# Small Side Chains, Big Consequences: An Antibody Against a Colicin E3-like Ribonuclease Domain

The target was the colicin E3-like ribonuclease domain-containing protein from *Pseudomonas*.

Target sequence: MALLGRTPGGVLAGAKGVLPGNQTVAEFEKSLSRMPPGERVAQIKEAANNFSAAYGFTKDGKLSKLNGRDVYKGQDGNLYALDTQHGRFEVVSSKNGKHIGEVDFNLQKTKPSDKSGGHDLRLK

Starting antibody, heavy (H:) and light (L:) variable domains: VH: QVQLQQSGAELVKPGASVKISCKASGYISDFSWINWVKQRPGKGLEWIGQILPLVGLANYNGKFKGKATLTADKSSSTAYMQFSSLTSEDSAVYFCARNEELAIFYFEYWGQGTTLTVSS VL: DIQMTQTTSSLSASLGDRVSISCRASQDISDELNWYQQKPDGTVKLLIHYASDLQSGVPSRFSGSGFGTDYSLTITNLEQEDIATYFCQQDSVQPFTFGAGTKLEIK

The two are predicted to dock like this:
């Protein structure tokens, strides 16, 4: 059984085990701006992998192929499309594919919904 | 039915610490935020921050970072907010409020409020 | 941070009236605007989310409207139980922010 990034008998360590070196989200995002694009994408994908394990998200292979980017299904039923430039998720309704907003790796809402359709996902 | 019960009123001196509790009863998603809100008399409401009890993840309004500490005990369905180095500006009513689900950002359930008075 | 402005701090009306409470955001919040009611005893209740979506159990005489930066809450057929303070709140981006409130009184 996989551990959810907890220490025994203690308060859960926020983003522990998700970000390299137990960085804060702010530190991680700052470090990304200093990386070559290939390293940045690799670091973001690794963090998203650890995020999905920590928070019980599941990568959706069909939706990922359909949209040309990594798409996760959250335990809340919403879709989380990985932004490999900024290290965030675009949150999208699984019901209609419309953008709800953007969250960082602490699940803080960082941008409103984009009604232009530019962040919507194809569901079929 | 979801209910949020907060601990009772506190009267404390400047420089003290205090810990306010918020206990949930009824069914609510294990993966939803508990938020904290400050209300001073005759003033608006201020969002302090949020905690996700299942994993202990807390996010803060920068204005309150270093002033408030959010924790949770999943086994008792109780969230806590602790203040340090209290001043008269911390005198307020404090609410806990809970989102229905992770990606629902409005506050559907509210506690009754806890009055904190900081008086020399 | 997004500033939320409710320019009217108090509003006086008669039973049966129609009243509107305004709320302005300092930037476009894409309809991500909520309305809360705080009764005189201090209890808080969500009325409307996403600018116009009425919460279950809230009377249909409450409605929300608006777009971009400008929003309003409308109460028709005003009743005694509607005596309260009304707050708007944006949930477009953290930190979430509230208006200063509009107190509704019955004359």
């Amino acid at each position: 059984m996989a551990l959810l990034g907890r220490t025994p008998g203690g308060v859960l360590a926020g983003a522990k085990g998700v970000l390299p070196g137990n960085q804060t989200v702010a530190e991680f995002e700052k470090s990304l701006s200093r990386m070559p694009p290939g390293e940045r994408v690799a670091q973001i994908k690794e963090a998203a992998n650890n995020f999905s394990a920590a928070y019980g998200f599941t990568k959706d292979g069909k939706l990922s192929k359909l949209n040309g980017r990594d798409v996760y299904k959250g335990q809340d039923g919403n879709l989380y499309a990985l932004d490999t430039q900024h290290g965030r998720f675009e949150v999208v309704s699984s019901k209609n594919g419309k953008h709800i907003g953007e969250v960082d790796f602490n699940l803080q809402k960082t941008k409103p919904s984009d009604k232009s359709g530019g962040h919507d996902l194809r569901l079929k | 039915q979801v209910q949020l019960q907060q601990s009772g009123a506190e009267l404390v001196k400047p420089g003290a610490s205090v810990k306010i509790s918020c206990k949930a009863s009824g069914y609510i998603s294990d993966f939803s935020w508990i938020n904290w809100v400050k209300q001073r008399p005759g003033k608006g409401l201020e969002w302090i921050g949020q905690i996700l009890p299942l994993v202990g993840l807390a996010n803060y309004n920068g204005k309150f970072k270093g002033k408030a500490t959010l924790t949770a005990d999943k086994s008792s369905s109780t969230a806590y907010m602790q203040f340090s180095s209290l001043t008269s500006e911390d005198s307020a009513v404090y609410f806990c409020a809970r989102n229905e689900e992770l990606a629902i950002f409005y506050f559907e359930y509210w506690g009754q409020g806890t009055t904190l008075t900081v008086s020399s | 941070d997004i500033q939320m402005t409710q320019t009217t701090s108090s509003l006086s009306a008669s039973l049966g009236d129609r009243v509107s409470i305004s709320c302005r955001a300092s930037q476009d919040i894409s309809d991500e605007l909520n309305w809360y009611q705080q009764k005189p005893d201090g209890t808080v209740k969500l009325l409307i989310h996403y600018a116009s979506d009425l919460q279950s159990g809230v009377p249909s005489r409450f409605s929300g409207s608006g777009f971009g930066t400008d929003y309003s809450l409308t109460i028709t057929n005003l009743e005694q139980e509607d005596i309260a303070t009304y707050f708007c709140q944006q949930d477009s981006v953290q930190p979430f922010t509230f208006g200063a409130g509009t107190k509704l009184e019955i004359k």

Every structure here, and every gain, loss or tie, was computed rather than measured in a laboratory. Numbering is sequential along each chain, and residues without a prefix belong to the target.

## Design 1: H:W33->V

This design made one change to the starting antibody, which served as the first current lead: tryptophan 33 in CDR-H1 became valine. It was a poorer predicted binder, so the lead stayed as it was. In the lead, the broad aromatic face of H:W33 packed against L107 of the target. With valine there, the model could not settle on a confident placement for the residue. A likely reason is that valine is too small to cover L107 as tryptophan did.

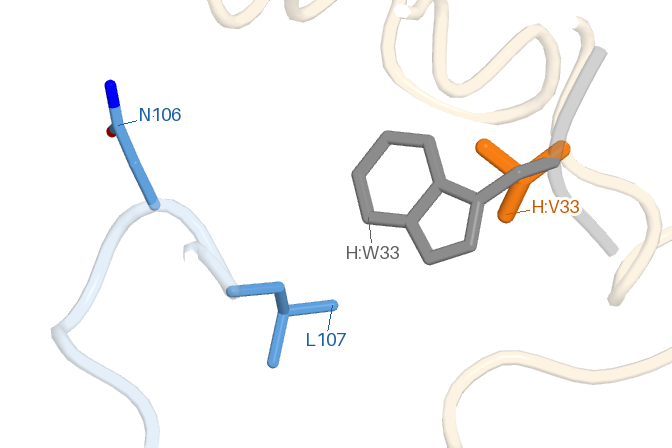
Close-up of H:W33->V, with the old side chain in gray, the new one in orange, and target residues N106 and L107 in blue. Here and below, any dashes link polar atoms that lie close in one sampled model; the discussion ignores those that don't recur across predictions.

## Design 2: H:G56->I

Here glycine 56 in CDR-H2 became isoleucine. The model ranked the design about level with the current lead, and the change was not kept. H:G56 had no steady contact with the target. Isoleucine reached only far enough to graze A13 and G14, while H:F31 picked up packing on Q75. The added greasy surface probably met too little of the target to matter.

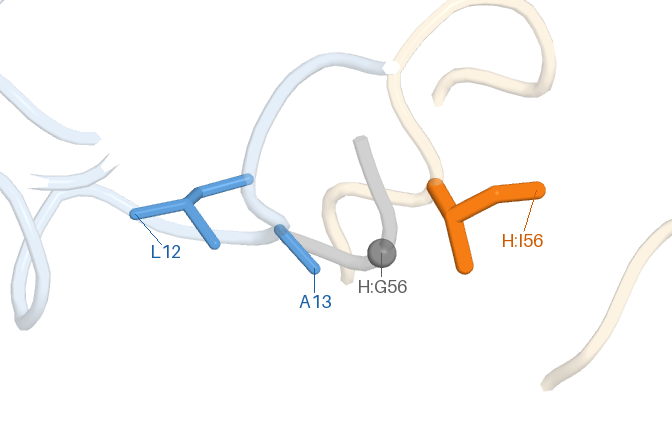
Close-up of H:G56->I, with target residues L12 and A13.

## Design 3: L:S92->A

In CDR-L3, serine 92 became alanine. Predicted affinity was far higher, and this design became the current lead. The serine had made only slight contact with K109, K111 and P112. The alanine packed against P112, a nonpolar partner for a nonpolar side chain. Two neighbors also gained hydrogen bonds from their side chains: L:S30 to the backbone of S113, and L:Q94 to the backbone of K109. Losing a polar group beside the proline may have helped, though the model does not show how much each new contact contributed.

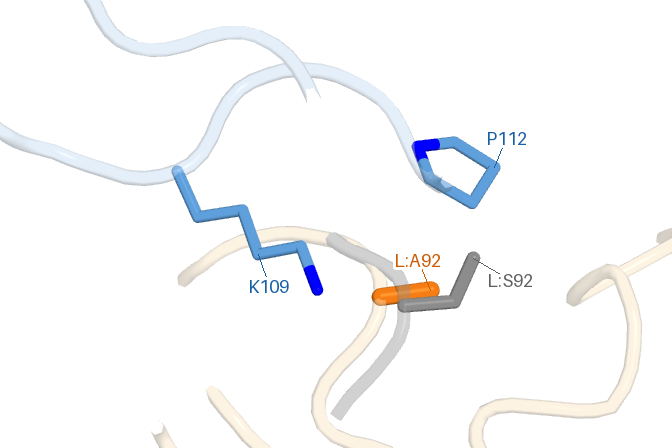
Close-up of L:S92->A, with target residues K109 and P112.

## Design 4: L:Q94->S

With L:A92 in place, glutamine 94 in CDR-L3 became serine. The design was more likely to bind, by the model, and it took over as the current lead. On paper the change gave things up: the glutamine had packed on Q108, and its side chain had hydrogen-bonded to the backbone of K109. The serine kept only the backbone-to-backbone hydrogen bond with K109. In exchange, L:F96 now packed on K109. The shorter side chain may have eased that contact, but the contacts alone do not fully explain the gain.

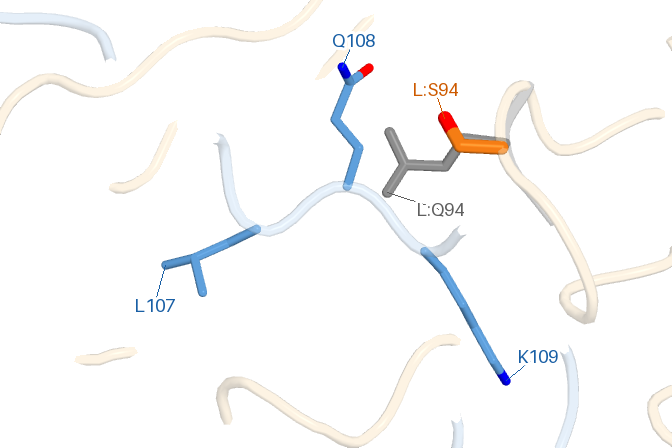
Close-up of L:Q94->S, with target residues L107, Q108 and K109.

## Design 5: L:D31->E

Aspartate 31 in CDR-L1 became glutamate, a longer side chain with the same negative charge. Predicted affinity was essentially unchanged, and the lead kept its aspartate. L:D31 had both packed on K115 and formed a salt bridge with it. Glutamate preserved the salt bridge but not the packing, while the backbone of L:S30 gained a hydrogen bond to K115. Keeping the charge opposite the lysine probably kept most of what mattered.

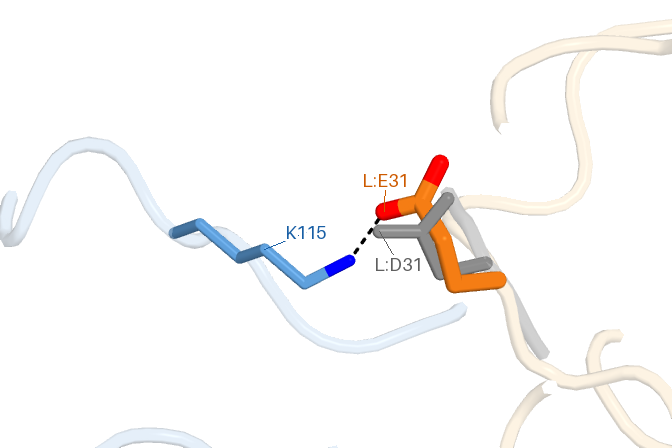
Close-up of L:D31->E, with target residue K115.

## Design 6: L:A92->V

Position 92 came up again, this time with alanine becoming valine. This was a far poorer predicted binder than the current lead, and alanine stayed. Valine still packed on P112, but contacts around it fell away: the L:D31 salt bridge with K115, the packing of L:V93 on T110, and the backbone pairing of L:S94 with K109. The heavy chain gained some contacts instead, with H:E101 hydrogen-bonding to N78, H:A103 packing on V91 and H:F105 packing on V103. The extra bulk was probably hard to fit without disturbing the light chain's hold.

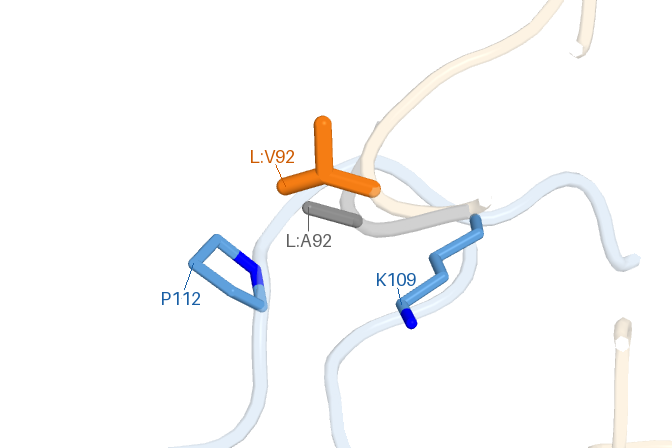
Close-up of L:A92->V, with target residues K109 and P112.

## Design 7: H:N59->H

In CDR-H2, asparagine 59 became histidine. By the model the design was much less likely to bind, and the lead was unchanged. The asparagine side chain had hydrogen-bonded to both the backbone and the side chain of N106, and had packed on Q108. Histidine kept the bond to the backbone, lost the one to the side chain, and packed on both residues. The whole pose shifted, and the light chain lost its contacts from L:A92 to P112, L:V93 to T110 and L:S94 to K109. The larger ring may have been what displaced the antibody.

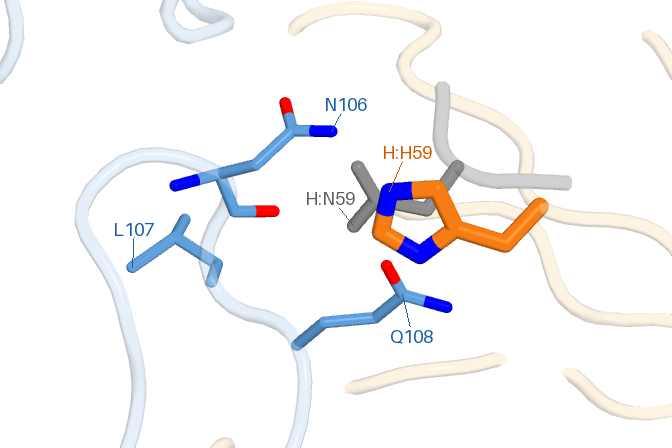
Close-up of H:N59->H, with target residues N106, L107 and Q108.

## Design 8: H:A103->M

Alanine 103 in CDR-H3 became methionine. Predicted affinity was higher, and the change was carried forward into a new current lead. The alanine had only skimmed D76, N78, V91 and I100. Methionine, longer and nonpolar, packed on V91 and V103. Covering those two valines with a greasy side chain is a plausible source of the gain.

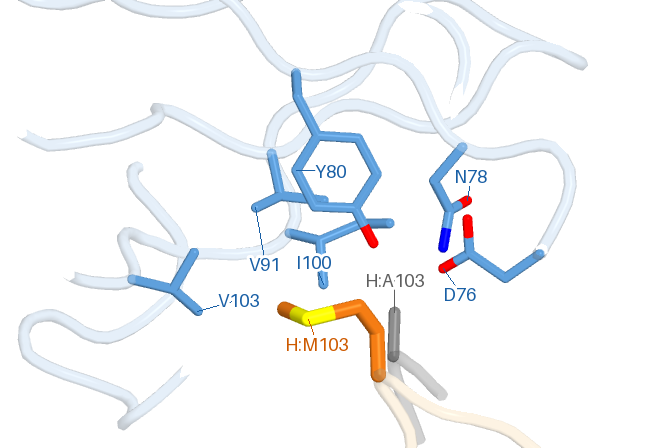
Close-up of H:A103->M, with target residues D76, N78, Y80, V91, I100 and V103.

## Design 9: L:V93->I

Valine 93 in CDR-L3 became isoleucine, one carbon larger. The result was a tie with the current lead, which kept its valine. Valine packed on T110; isoleucine did the same and added P112. That small extra contact apparently brought no clear predicted benefit.

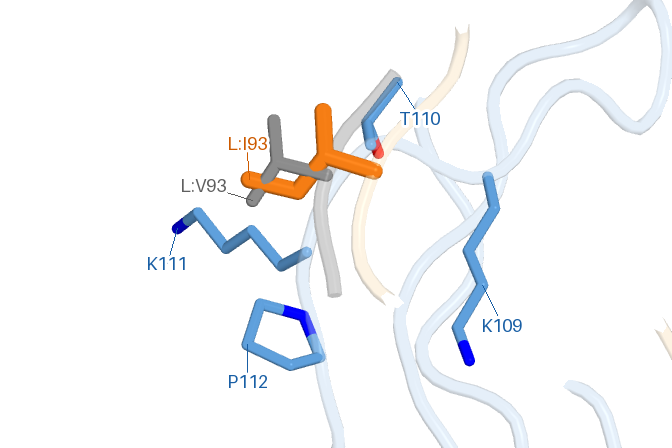
Close-up of L:V93->I, with target residues K109, T110, K111 and P112.

## Design 10: H:E108->A

Glutamate 108 in CDR-H3 became alanine, removing a negative charge. The model saw no real difference from the current lead, and the glutamate stayed. Neither residue had a steady contact with the target. Some packing elsewhere disappeared, namely H:F31 on F57, L:Y50 on K115 and L:F96 on K109, yet the ranking hardly moved. The contacts do not explain why those losses cost so little.

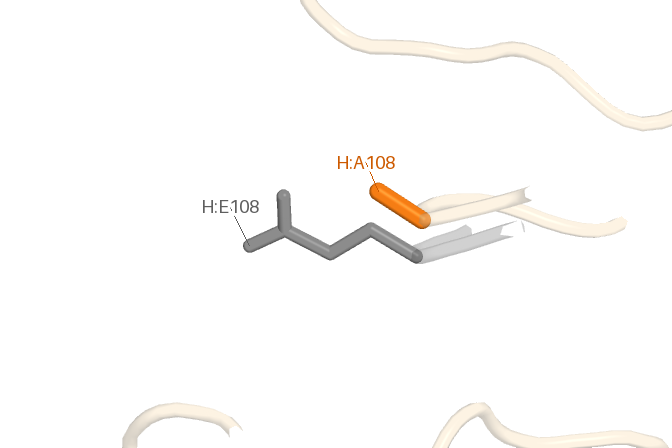
Close-up of H:E108->A, where no target residue is close enough to be drawn.

## Design 11: H:V55->I

Valine 55 in CDR-H2 became isoleucine. Predicted affinity was about the same, so the lead stood. Both side chains packed on Y55, as might be expected of two similar nonpolar residues. The pose did shift, and H:L57 gained packing on Y55, but without a clear predicted advantage.

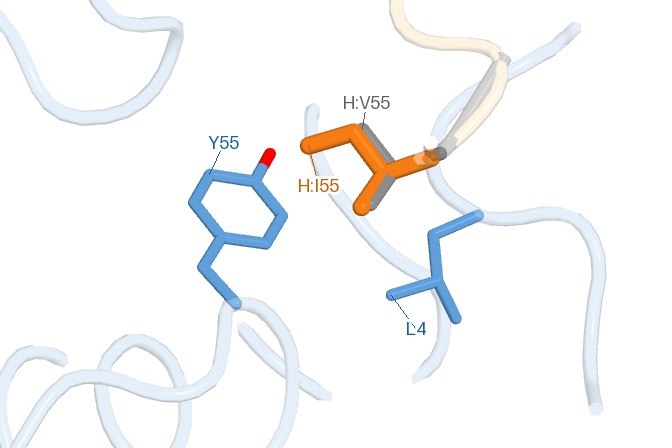
Close-up of H:V55->I, with the old binder laid onto the new pose and target residues L4 and Y55.

## Design 12: L:A92->L

Alanine 92 was changed once more, now to leucine. The design was a far poorer predicted binder, and alanine stayed in the lead. Leucine packed on P112 just as alanine had. Around it, however, L:S30 lost its packing on P112 and its side-chain hydrogen bond to the backbone of S113, and L:D31 lost its packing on K115. H:F31 gained packing on D76. As with valine, size is the likely problem, since the contact with the proline itself survived.

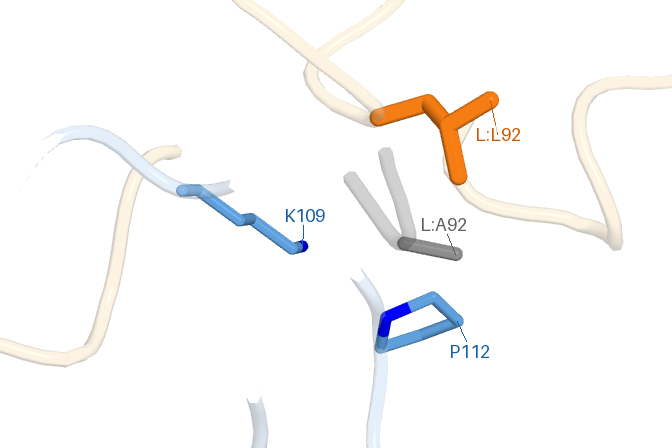
Close-up of L:A92->L, with target residues K109 and P112.

## Design 13: L:D91->N

Aspartate 91 in CDR-L3 became asparagine, similar in size but uncharged. It ranked level with the current lead, and the aspartate was kept. In both versions the residue's own backbone hydrogen-bonded to K109. Because that bond does not use the side chain, swapping the side chain probably had little to disturb.

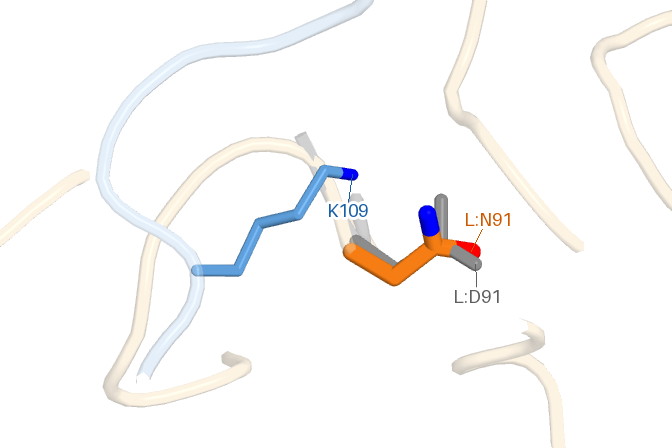
Close-up of L:D91->N, with target residue K109.

## Design 14: L:D31->E

This change had been tried before, but now the lead also carried H:M103. The outcome was again a tie, and the aspartate stayed. Glutamate held the salt bridge with K115 and lost the packing on it. L:S30 gained a backbone hydrogen bond to K115 but gave up its side-chain bond to the backbone of S113. The shared negative charge remains the simplest explanation for the tie.

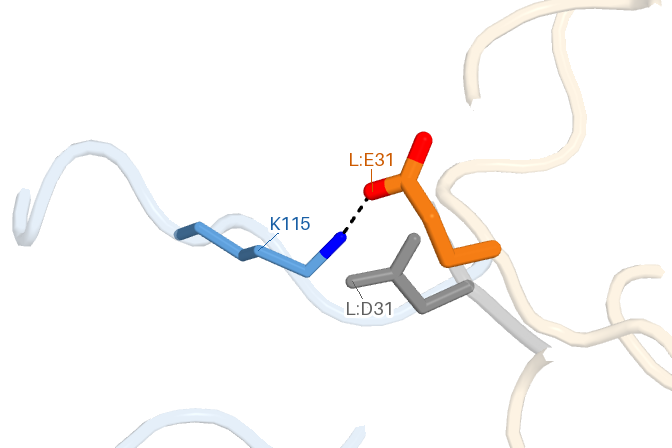
Close-up of L:D31->E in the lead carrying H:M103, with target residue K115.

## Design 15: H:L52->I

Leucine 52 in CDR-H2 became isoleucine, a side chain of the same size but different shape. Predicted affinity did not noticeably change, and the leucine stayed. Either residue only brushed L107. L:S94 gained a hydrogen bond to Q108 and packing on it, while L:S30 lost its bond to the backbone of S113. These may have offset each other.

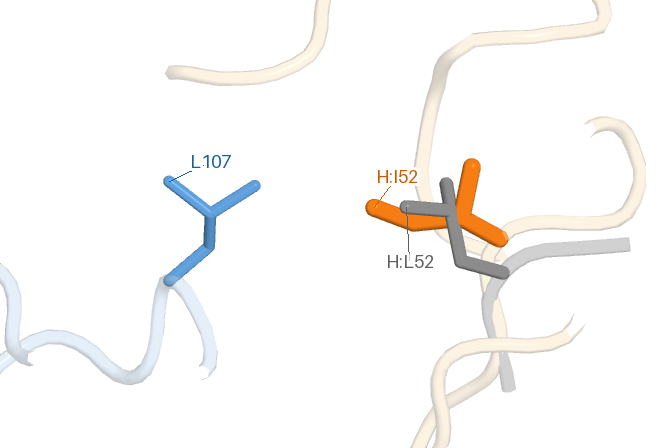
Close-up of H:L52->I, with target residue L107.

## The best design

The best design carried three changes: L:S92->A, L:Q94->S and H:A103->M. Together they made it a far better predicted binder than the starting antibody.

Best design, heavy and light variable domains: VH: QVQLQQSGAELVKPGASVKISCKASGYISDFSWINWVKQRPGKGLEWIGQILPLVGLANYNGKFKGKATLTADKSSSTAYMQFSSLTSEDSAVYFCARNEELMIFYFEYWGQGTTLTVSS VL: DIQMTQTTSSLSASLGDRVSISCRASQDISDELNWYQQKPDGTVKLLIHYASDLQSGVPSRFSGSGFGTDYSLTITNLEQEDIATYFCQQDAVSPFTFGAGTKLEIK

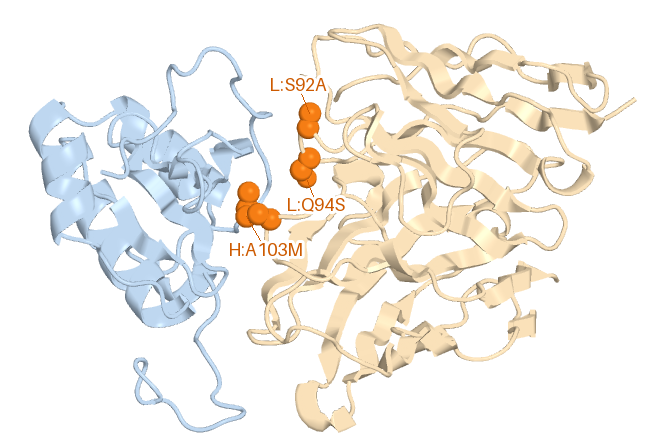
The whole complex, with the target in pale blue, the binder in pale orange, and the side chains that differ from the start as orange spheres.

## What this target wants from a binder

The predictions favored a small, nonpolar residue at L:92, beside P112. Alanine ranked far above serine, valine and leucine, so both polarity and bulk are best avoided there. At L:94, serine was preferred to glutamine, for reasons the contacts leave partly open.

On the heavy chain, the model favored a long, nonpolar side chain at H:103, over V91 and V103, and a large aromatic at H:33, against L107. It also favored asparagine at H:59, where it bonded to N106; histidine there was predicted to be costly.

The target's lysines suit acidic partners. L:31 should stay negative opposite K115, and either acid served. L:E32 formed a salt bridge with K109 but was never varied, so its importance is untested. At L:91 the charge seemed dispensable.

Isoleucine was tolerated at H:52, H:55 and L:93, but extra bulk there, or at H:56, brought no clear predicted gain. The broader lesson is to fill a gap where nonpolar target surface lies open, and to stay small where the fit is already close.